Target, a UspA domain protein from Natronomonas: MYDDILVPTDGGEQMEEVIDQAVAIAADRGATLHGISVIDKGVFLTLDEHLKDAVEEELTTEAQEAVDELSAAADDADLESEAVVRRGRPGEEIRAYADEVGADLIVMGTRGADSHERRMLGSVSQDVVTESTLPVLVIPLEDD

Starting design, an 82-residue minibinder: SERARRLLEEVLGQMPDNEKMKNRLRKIFNELIDNGNETGAYLFPAALQTYVKTGSEDLFYRVLSFKRAQAAIDALKEIFGL

Backbone model:
Amino acid sequence: MYDDILVPTDGGEQMEEVIDQAVAIAADRGATLHGISVIDKGVFLTLDEHLKDAVEEELTTEAQEAVDELSAAADDADLESEAVVRRGRPGEEIRAYADEVGADLIVMGTRGADSHERRMLGSVSQDVVTESTLPVLVIPLEDD
Amino acid sequence: SERARRLLEEVLGQMPDNEKMKNRLRKIFNELIDNGNETGAYLFPAALQTYVKTGSEDLFYRVLSFKRAQAAIDALKEIFGL
Repeated sequence: MYDDILVPTDGGEQMEEVIDQAVAIAADRGATLHGISVIDKGVFLTLDEHLKDAVEEELTTEAQEAVDELSAAADDADLESEAVVRRGRPGEEIRAYADEVGADLIVMGTRGADSHERRMLGSVSQDVVTESTLPVLVIPLEDD
Repeated sequence: SERARRLLEEVLGQMPDNEKMKNRLRKIFNELIDNGNETGAYLFPAALQTYVKTGSEDLFYRVLSFKRAQAAIDALKEIFGL
């Protein structure tokens, strides 16, 4: 159980805890880590063209750095890993990649807002938890 | 980044006149730059434009802490008289 672990990552500094937990589980089980960073096309739907181009360039750089960070953590722990950058709706792309690699666990975080929203998942995390047929381990993340 | 700042000023220029609140938005942007958050520096103008066009506040919470997101949204509401 848990031979292939999917880690959606957005490259935020708070992702360190999510990655640490995924690495610990993978190391304990001898599992392969699979990273995915999704560039959310919804961010661009309303933007003027030159703002869209600038934001897309930056998000592509951030997504690549995010998957590199996971790969580096896996390498430091002598774990097998693969990672991809995809474009689309985050929940859809995460589920599609989970199927593609045969993942049997998803490890992901949420972004907390305030005390009222600390009990709530972020929209991507909620979508994954609601629609996934796989176990999902959600690591609570705090802002600041 | 000078590119991100030009984008910020372009989006601010499309809003009603209220330099006090626009300066509050500039201060939040400057904090992103000062902290080395280049991705946030690009997403902040995007969050502003998304709010203006759709009313969605979601992108602010992706780019900023809760307190700073609320401050940005409050400034926007005052600029638009809401």

The site is largely helical. Target Val43, Leu47, Leu51 and Ala54 offer a hydrophobic surface, accompanied by polar Thr46 and His50 and acidic Asp40, Asp48, Glu57, Glu58 and Glu62. The binder meets it mainly with helix 3, supported by helices 1 and 4.

All structures and effects on binding described here are computational predictions, not measurements. Each round modifies the parent, meaning the best design so far.

## Round 1: K53R

Binder Lys53, in helix 3, rests against target Thr46, hydrogen-bonds to its backbone and forms a salt bridge with target Asp48. The substitution is predicted to be neutral. Arginine reproduces these contacts, suggesting that either long, positive side chain suits this target loop. The parent keeps lysine.

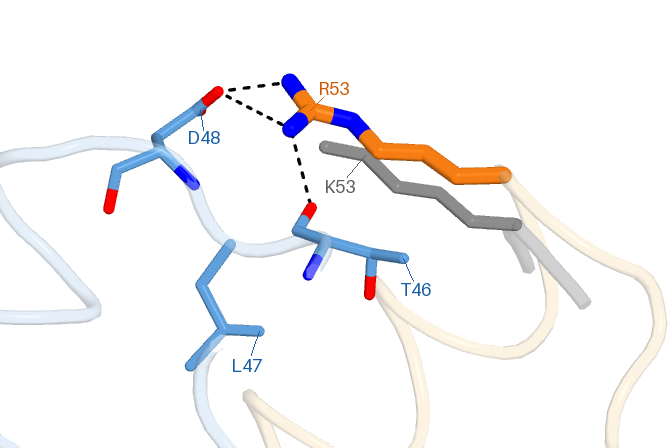
K53R beside target Thr46, Leu47 and Asp48, with the old side chain gray, the new one orange and target residues blue. In every panel, a dashed line is a polar contact in that particular model; the discussion ignores those that don't recur across predictions.

## Round 2: R3H, L59F, S65H

Binder Arg3, in helix 1, touches target Ala54 and pairs with target Glu57. Binder Leu59, in helix 4, meets target Val43, while loop residue Ser65 has no lasting partner. Together the substitutions are disfavored by the calculation and dropped. His3 loses the salt bridge and only grazes Ala54, Phe59 still meets Val43, and His65 reaches target Asp114. The lost charge pair is a plausible cause, though no substitution is tested alone.

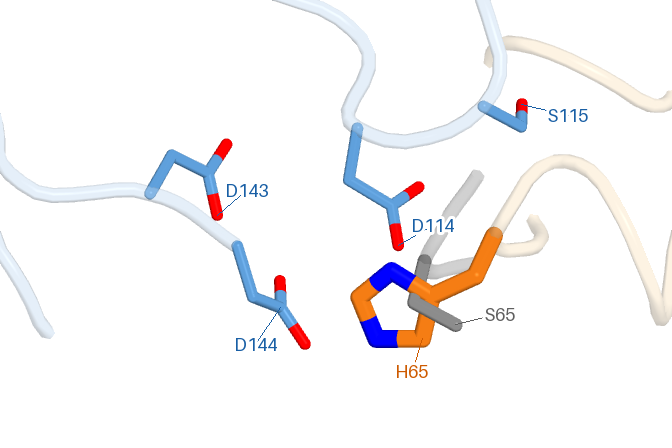
S65H with target Asp114, Ser115, Asp143 and Asp144.

## Round 3: T54H

Binder Thr54, in helix 3, lies against target Thr46. The histidine variant is predicted to bind far worse and is discarded. It cannot be placed reliably on the target, perhaps because the ring is too large for the space threonine fills.

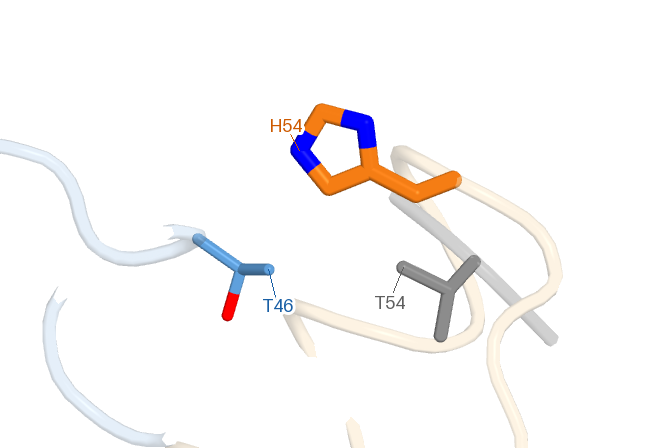
T54H with target Thr46.

## Round 4: A46L

The methyl group of binder Ala46, in helix 3, meets target Leu47. Leucine is predicted to destabilize the complex severely, so alanine stays. No dependable binding arrangement emerges. The surroundings are hydrophobic, but they probably leave too little room for a larger side chain.

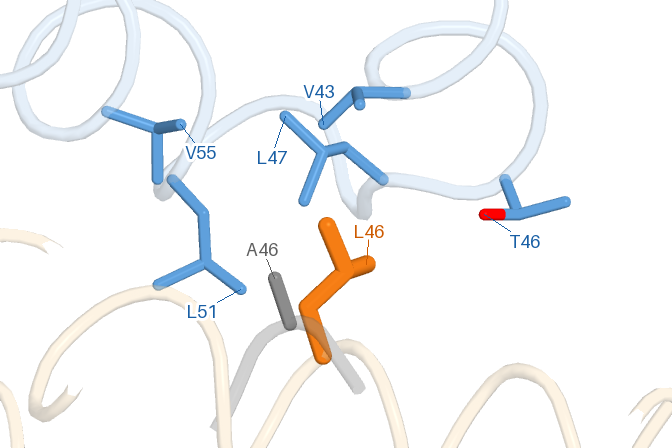
A46L among target Val43, Thr46, Leu47, Leu51 and Val55.

## Round 5: L64F

Binder Leu64 sits in the loop after helix 4 and has no persistent target contact. Phenylalanine is favored by the calculation, and L64F enters the parent. The new ring has no regular target partner either, so the contacts do not explain the gain. An effect on the binder's own packing is possible.

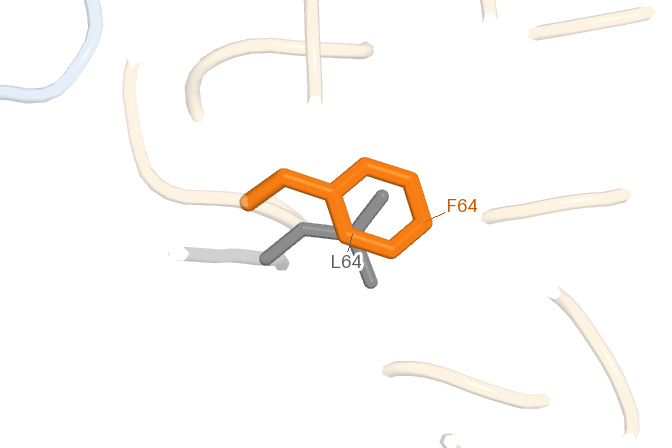
L64F, with no target residue near enough to draw.

## Round 6: A71E

Binder Ala71, in helix 5, does not steadily engage the target. The calculation rates glutamate about the same, and the parent is unchanged. Glu71 also finds no partner, which may be why the charge is tolerated. Elsewhere, binder Leu43 loses contact with target Leu59 at no evident cost.

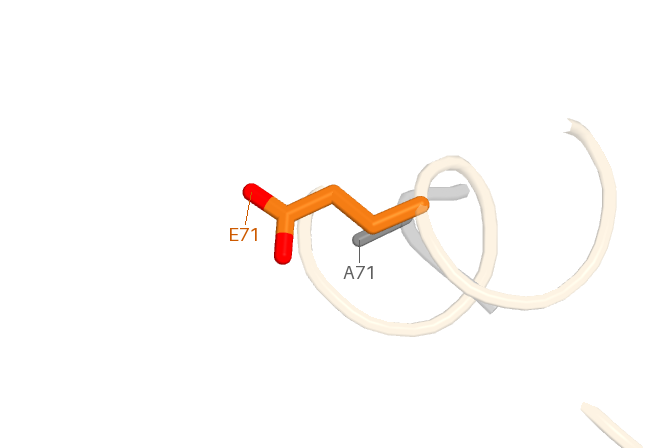
A71E, with no target residue within drawing range.

## Round 7: Y61R

Binder Tyr61, in helix 4, has no sustained target contact in this parent. Arginine is inferior by the score and is not kept. It forms no lasting contact either, leaving the decline unexplained.

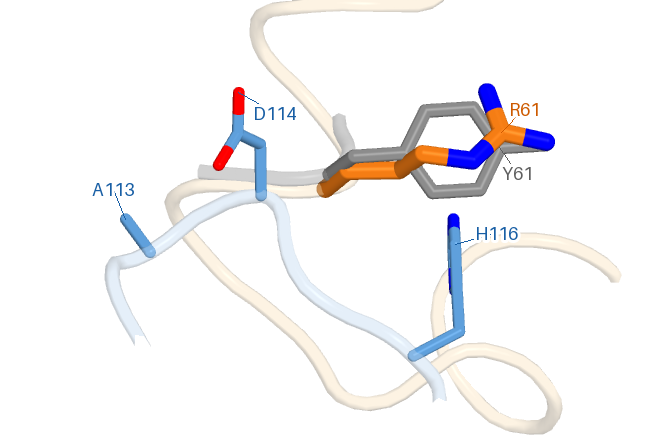
Y61R with target Ala113, Asp114 and His116.

## Round 8: K67E

This substitution reverses the charge of binder Lys67, a helix 5 residue without a regular target partner. The predicted effect is neutral, and lysine remains. Glu67 also stays off the interface, where its charge seems to matter little.

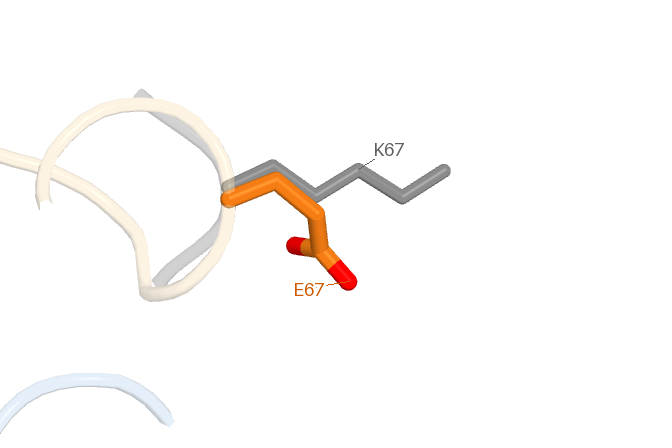
K67E, with no target residue close enough to show.

## Round 9: Q49R

Binder Gln49, in helix 3, fits against target Leu47, Asp48 and Leu51 and hydrogen-bonds to the backbone and side chain of Asp48. Arginine is predicted to be strongly deleterious and is set aside. The variant has no well-defined placement. A positive charge near an aspartate looks attractive, but glutamine's shorter amide can both donate and accept hydrogen bonds and probably fits in a way arginine cannot.

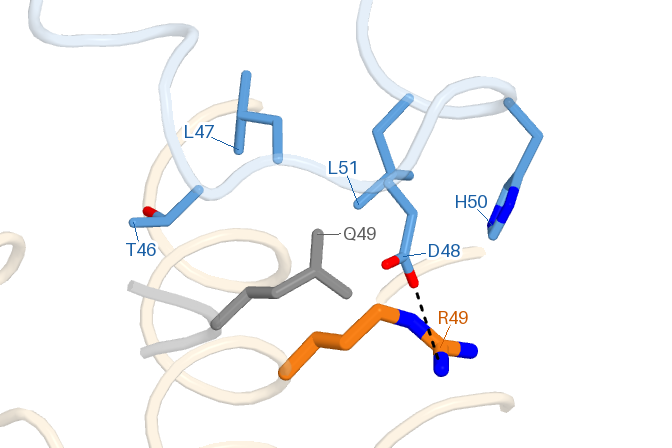
Q49R with target Thr46, Leu47, Asp48, His50 and Leu51.

## Round 10: R3Y, E38H, R62E

Binder Arg3 touches target Ala54 and pairs with target Glu57. Binder Glu38, in helix 3, grazes target Glu58, and binder Arg62, in helix 4, forms a salt bridge with target Asp40. The calculation heavily disfavors the combination, and the parent stands. The modelled arrangement is too uncertain to give contacts. Removing both arginines and placing an acid near Asp40 probably spoils the charge match, but the individual effects cannot be separated.

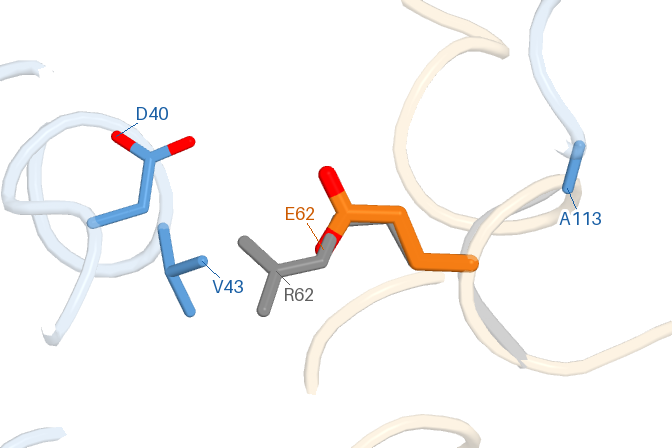
R62E, overlaid on the parent's pose, with target Asp40, Val43 and Ala113.

## Round 11: T39I

Binder Thr39, in helix 3, hydrogen-bonds to target Glu58 and Glu62 and leans on the latter. Much worse binding is predicted for isoleucine, which is not adopted. No reliable complex is obtained. Isoleucine keeps threonine's branching but lacks its hydroxyl, so it likely faces the carboxylates with nothing polar to offer.

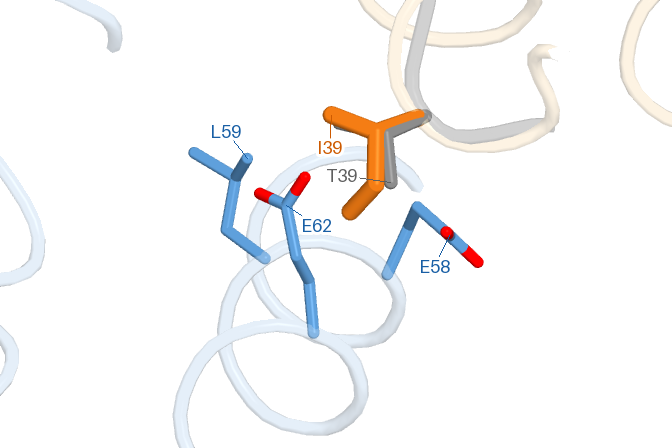
T39I, overlaid on the parent's pose, with target Glu58, Leu59 and Glu62.

## Round 12: Q14H, E38K, K53Y

Binder Gln14, in helix 1, brushes target Asp48, and binder Glu38 brushes target Glu58. Binder Lys53 holds target Thr46 and Asp48. This set is far inferior by the score and goes no further. The binder's position becomes uncertain. Tyrosine cannot replace the Lys53 salt bridge, although the other substitutions may also contribute.

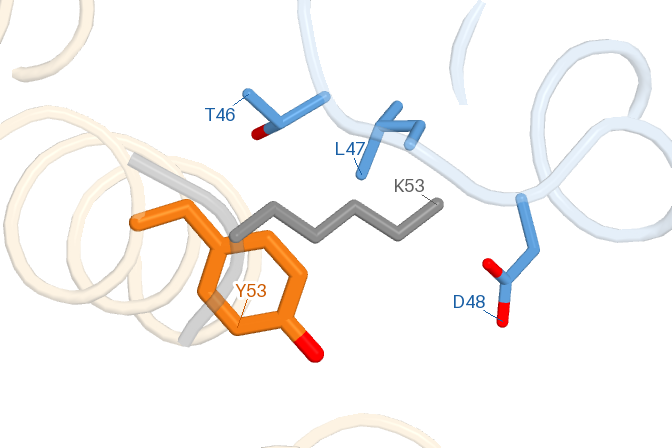
K53Y with target Thr46, Leu47 and Asp48.

## Round 13: K53N

Binder Lys53, the partner of target Thr46 and Asp48, is now changed alone. Asparagine is predicted to destabilize the complex greatly, so lysine is retained. The variant settles into no trustworthy arrangement. Given the tolerance for arginine, this position appears to need length, positive charge or both.

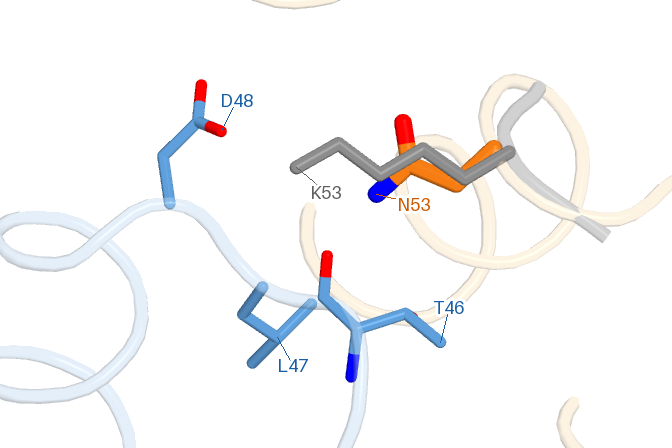
K53N, overlaid on the parent's pose, with target Thr46, Leu47 and Asp48.

## Round 14: E38L, P45L, V63Y

In binder helix 3, Glu38 and Pro45 only skim target Glu58 and Leu51, respectively. Binder Val63, in helix 4, has no consistent target contact. The combination is predicted to be beneficial and becomes the parent.

The binder shifts on the target. Leu38 now rests on Glu58 and Leu45 on Leu51, while Tyr63 hydrogen-bonds to target Asp40 and lies against target Val43. Binder Tyr42 and Leu43 also gain contact with target Val55 and Val43, respectively. Relief of repulsion between acids, removal of a proline from a helix and tyrosine's longer reach could each help, but none can be credited alone.

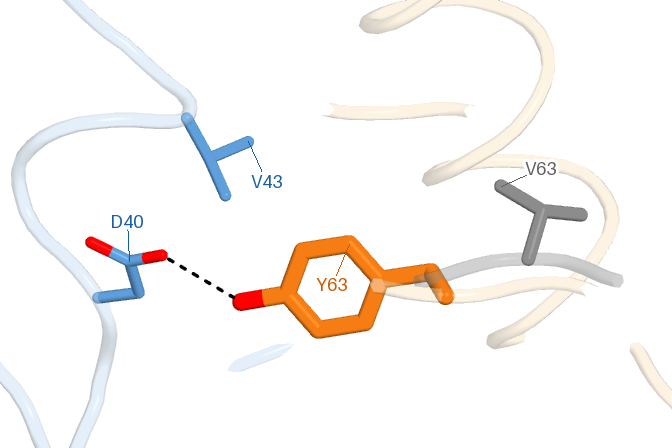
V63Y with target Asp40 and Val43, the old binder overlaid on the new pose.

## Round 15: N37D

Binder Asn37, in the loop before helix 3, hydrogen-bonds to target Asp144. Aspartate is predicted to stabilize the complex and is carried forward. It forms a salt bridge with target Arg118 instead. The backbone of binder Tyr61 now bonds to target Arg119, binder Arg62 and target Met120 bond backbone to backbone, and binder Tyr63 touches Met120. The new charge pair may help hold this basic stretch of the target against helix 4.

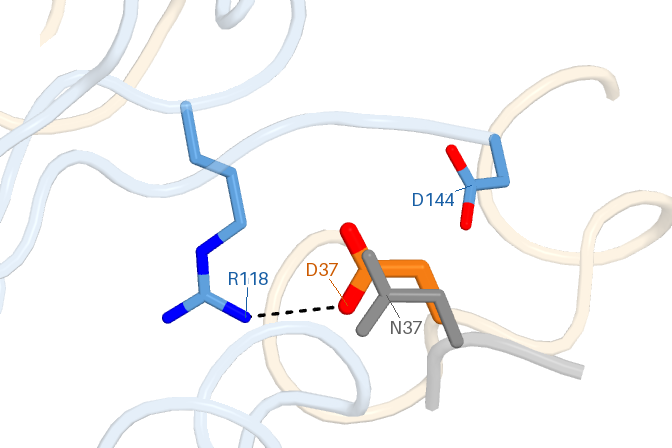
N37D with target Arg118 and Asp144.

## Round 16: Y42K

Binder Tyr42, in helix 3, spreads across target Ala54, Val55 and Glu58. The lysine variant is predicted to bind worse and is dropped. Lys42 forms a salt bridge with Glu58 but leaves Ala54 and Val55. Binder Arg3, Leu38 and Thr39 also lose contacts, while new ones appear at target Arg118 and Arg119. The ring's broad packing seems to be worth more than the added charge pairs.

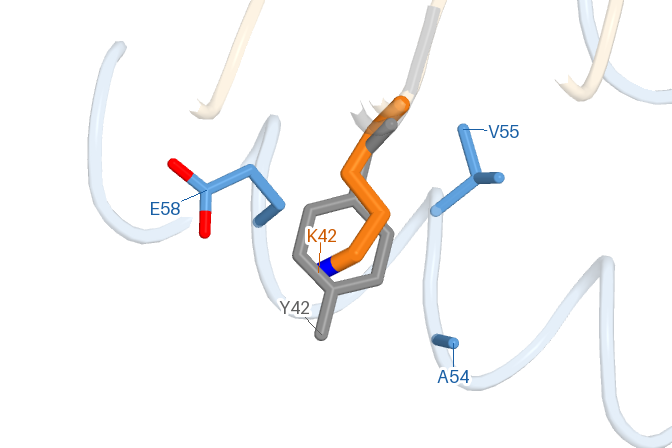
Y42K with target Ala54, Val55 and Glu58.

## Round 17: A46G

This substitution removes the methyl group that binder Ala46 sets against target Leu47. Glycine is strongly disfavored by the calculation, and alanine stays. Gly46 scarcely reaches target Thr46 and Leu47, and the binder moves. Its Arg3 trades target Glu57 for Glu58, and its Gln14 loses a hydrogen bond to target Asp48. Glycine may leave a cavity and loosen the helix. Together with A46L, this suggests a narrow size preference.

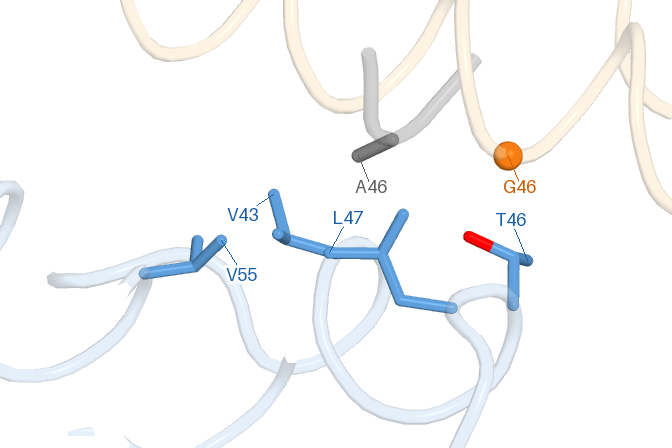
A46G with target Val43, Thr46, Leu47 and Val55.

## Round 18: Y61R

Y61R recurs in a parent whose Tyr61 backbone hydrogen-bonds to target Arg119. Here it is predicted to be neutral, and the parent keeps tyrosine. Arg61 only brushes target Arg118, and the backbone bond between binder Arg62 and target Met120 disappears. The contacts do not explain why this costs so little, but the contrast with round 7 shows that a substitution's effect can depend on its parent.

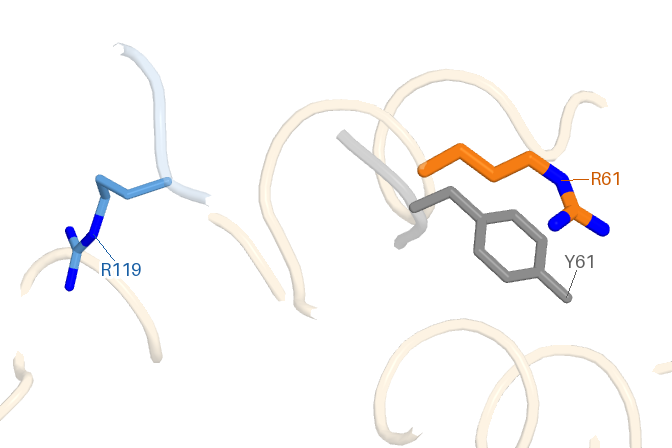
Y61R with target Arg119.

## Round 19: Y61D

Binder Tyr61, with its backbone bond to target Arg119, becomes aspartate. The change is predicted to be deleterious and is not kept. Asp61 has no lasting target contact, and the binder shifts. Despite new contacts from binder Leu7 and Lys53, it loses the Glu10 hydrogen bond to target His50, the Leu43 contact with target Val43 and the Arg62 bond to target Met120. Since the original bond uses the backbone, the effect may be indirect, perhaps through aspartate's poor suitability for a helix.

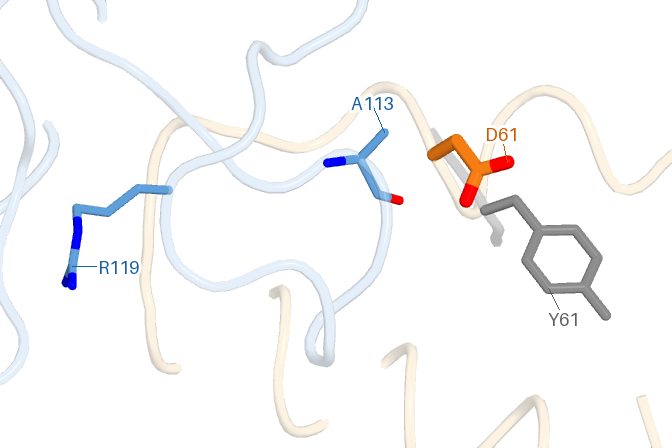
Y61D with target Ala113 and Arg119.

## Final design

The best design is the parent from round 15. It carries N37D, E38L, P45L, V63Y and L64F and is predicted to bind far better than the start.

Final sequence: SERARRLLEEVLGQMPDNEKMKNRLRKIFNELIDNGDLTGAYLFLAALQTYVKTGSEDLFYRYFSFKRAQAAIDALKEIFGL

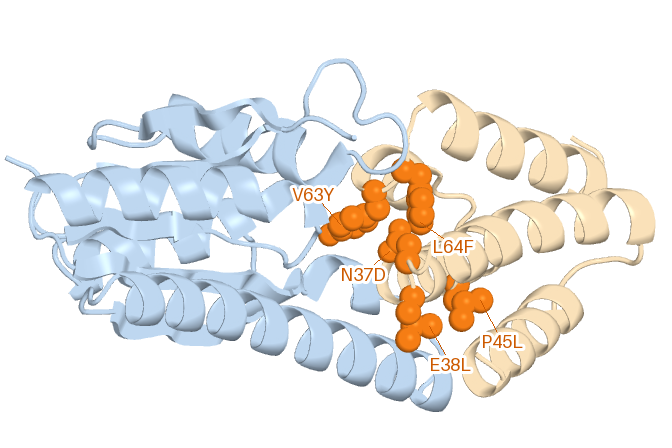
The final complex, with the target pale blue, the binder pale orange and side chains that differ from the start as orange spheres.

## What this target wants

The predictions favor an interface built on binder helix 3. Its hydrophobic face uses aromatic Tyr42, Leu43, Leu45 and a small Ala46 to cover target Val43, Leu47, Leu51 and Val55. Its polar contacts favor a hydroxyl at position 39 for target Glu58 and Glu62, an amide at 49 and lysine or arginine at 53 for target Asp48, and a compact threonine at 54 for target Thr46.

Around this core, the favored design pairs binder Arg3 and Arg62 with target Glu57 and Asp40, and binder Asp37 with target Arg118. Binder Leu38 meets target Glu58, and binder Tyr63 spans target Asp40, Val43 and Met120, although these two and Leu45 are supported only as a group. Binder Phe64 is favored without a steady target contact.

The predictions argue against leucine or glycine at binder position 46, bulkier residues at 49 and 54, a nonpolar residue at 39, a short neutral one at 53 and aspartate at 61. Although the site is acidic, they also disfavor trading a well-fitted side chain such as binder Tyr42 or Gln49 for a positive charge.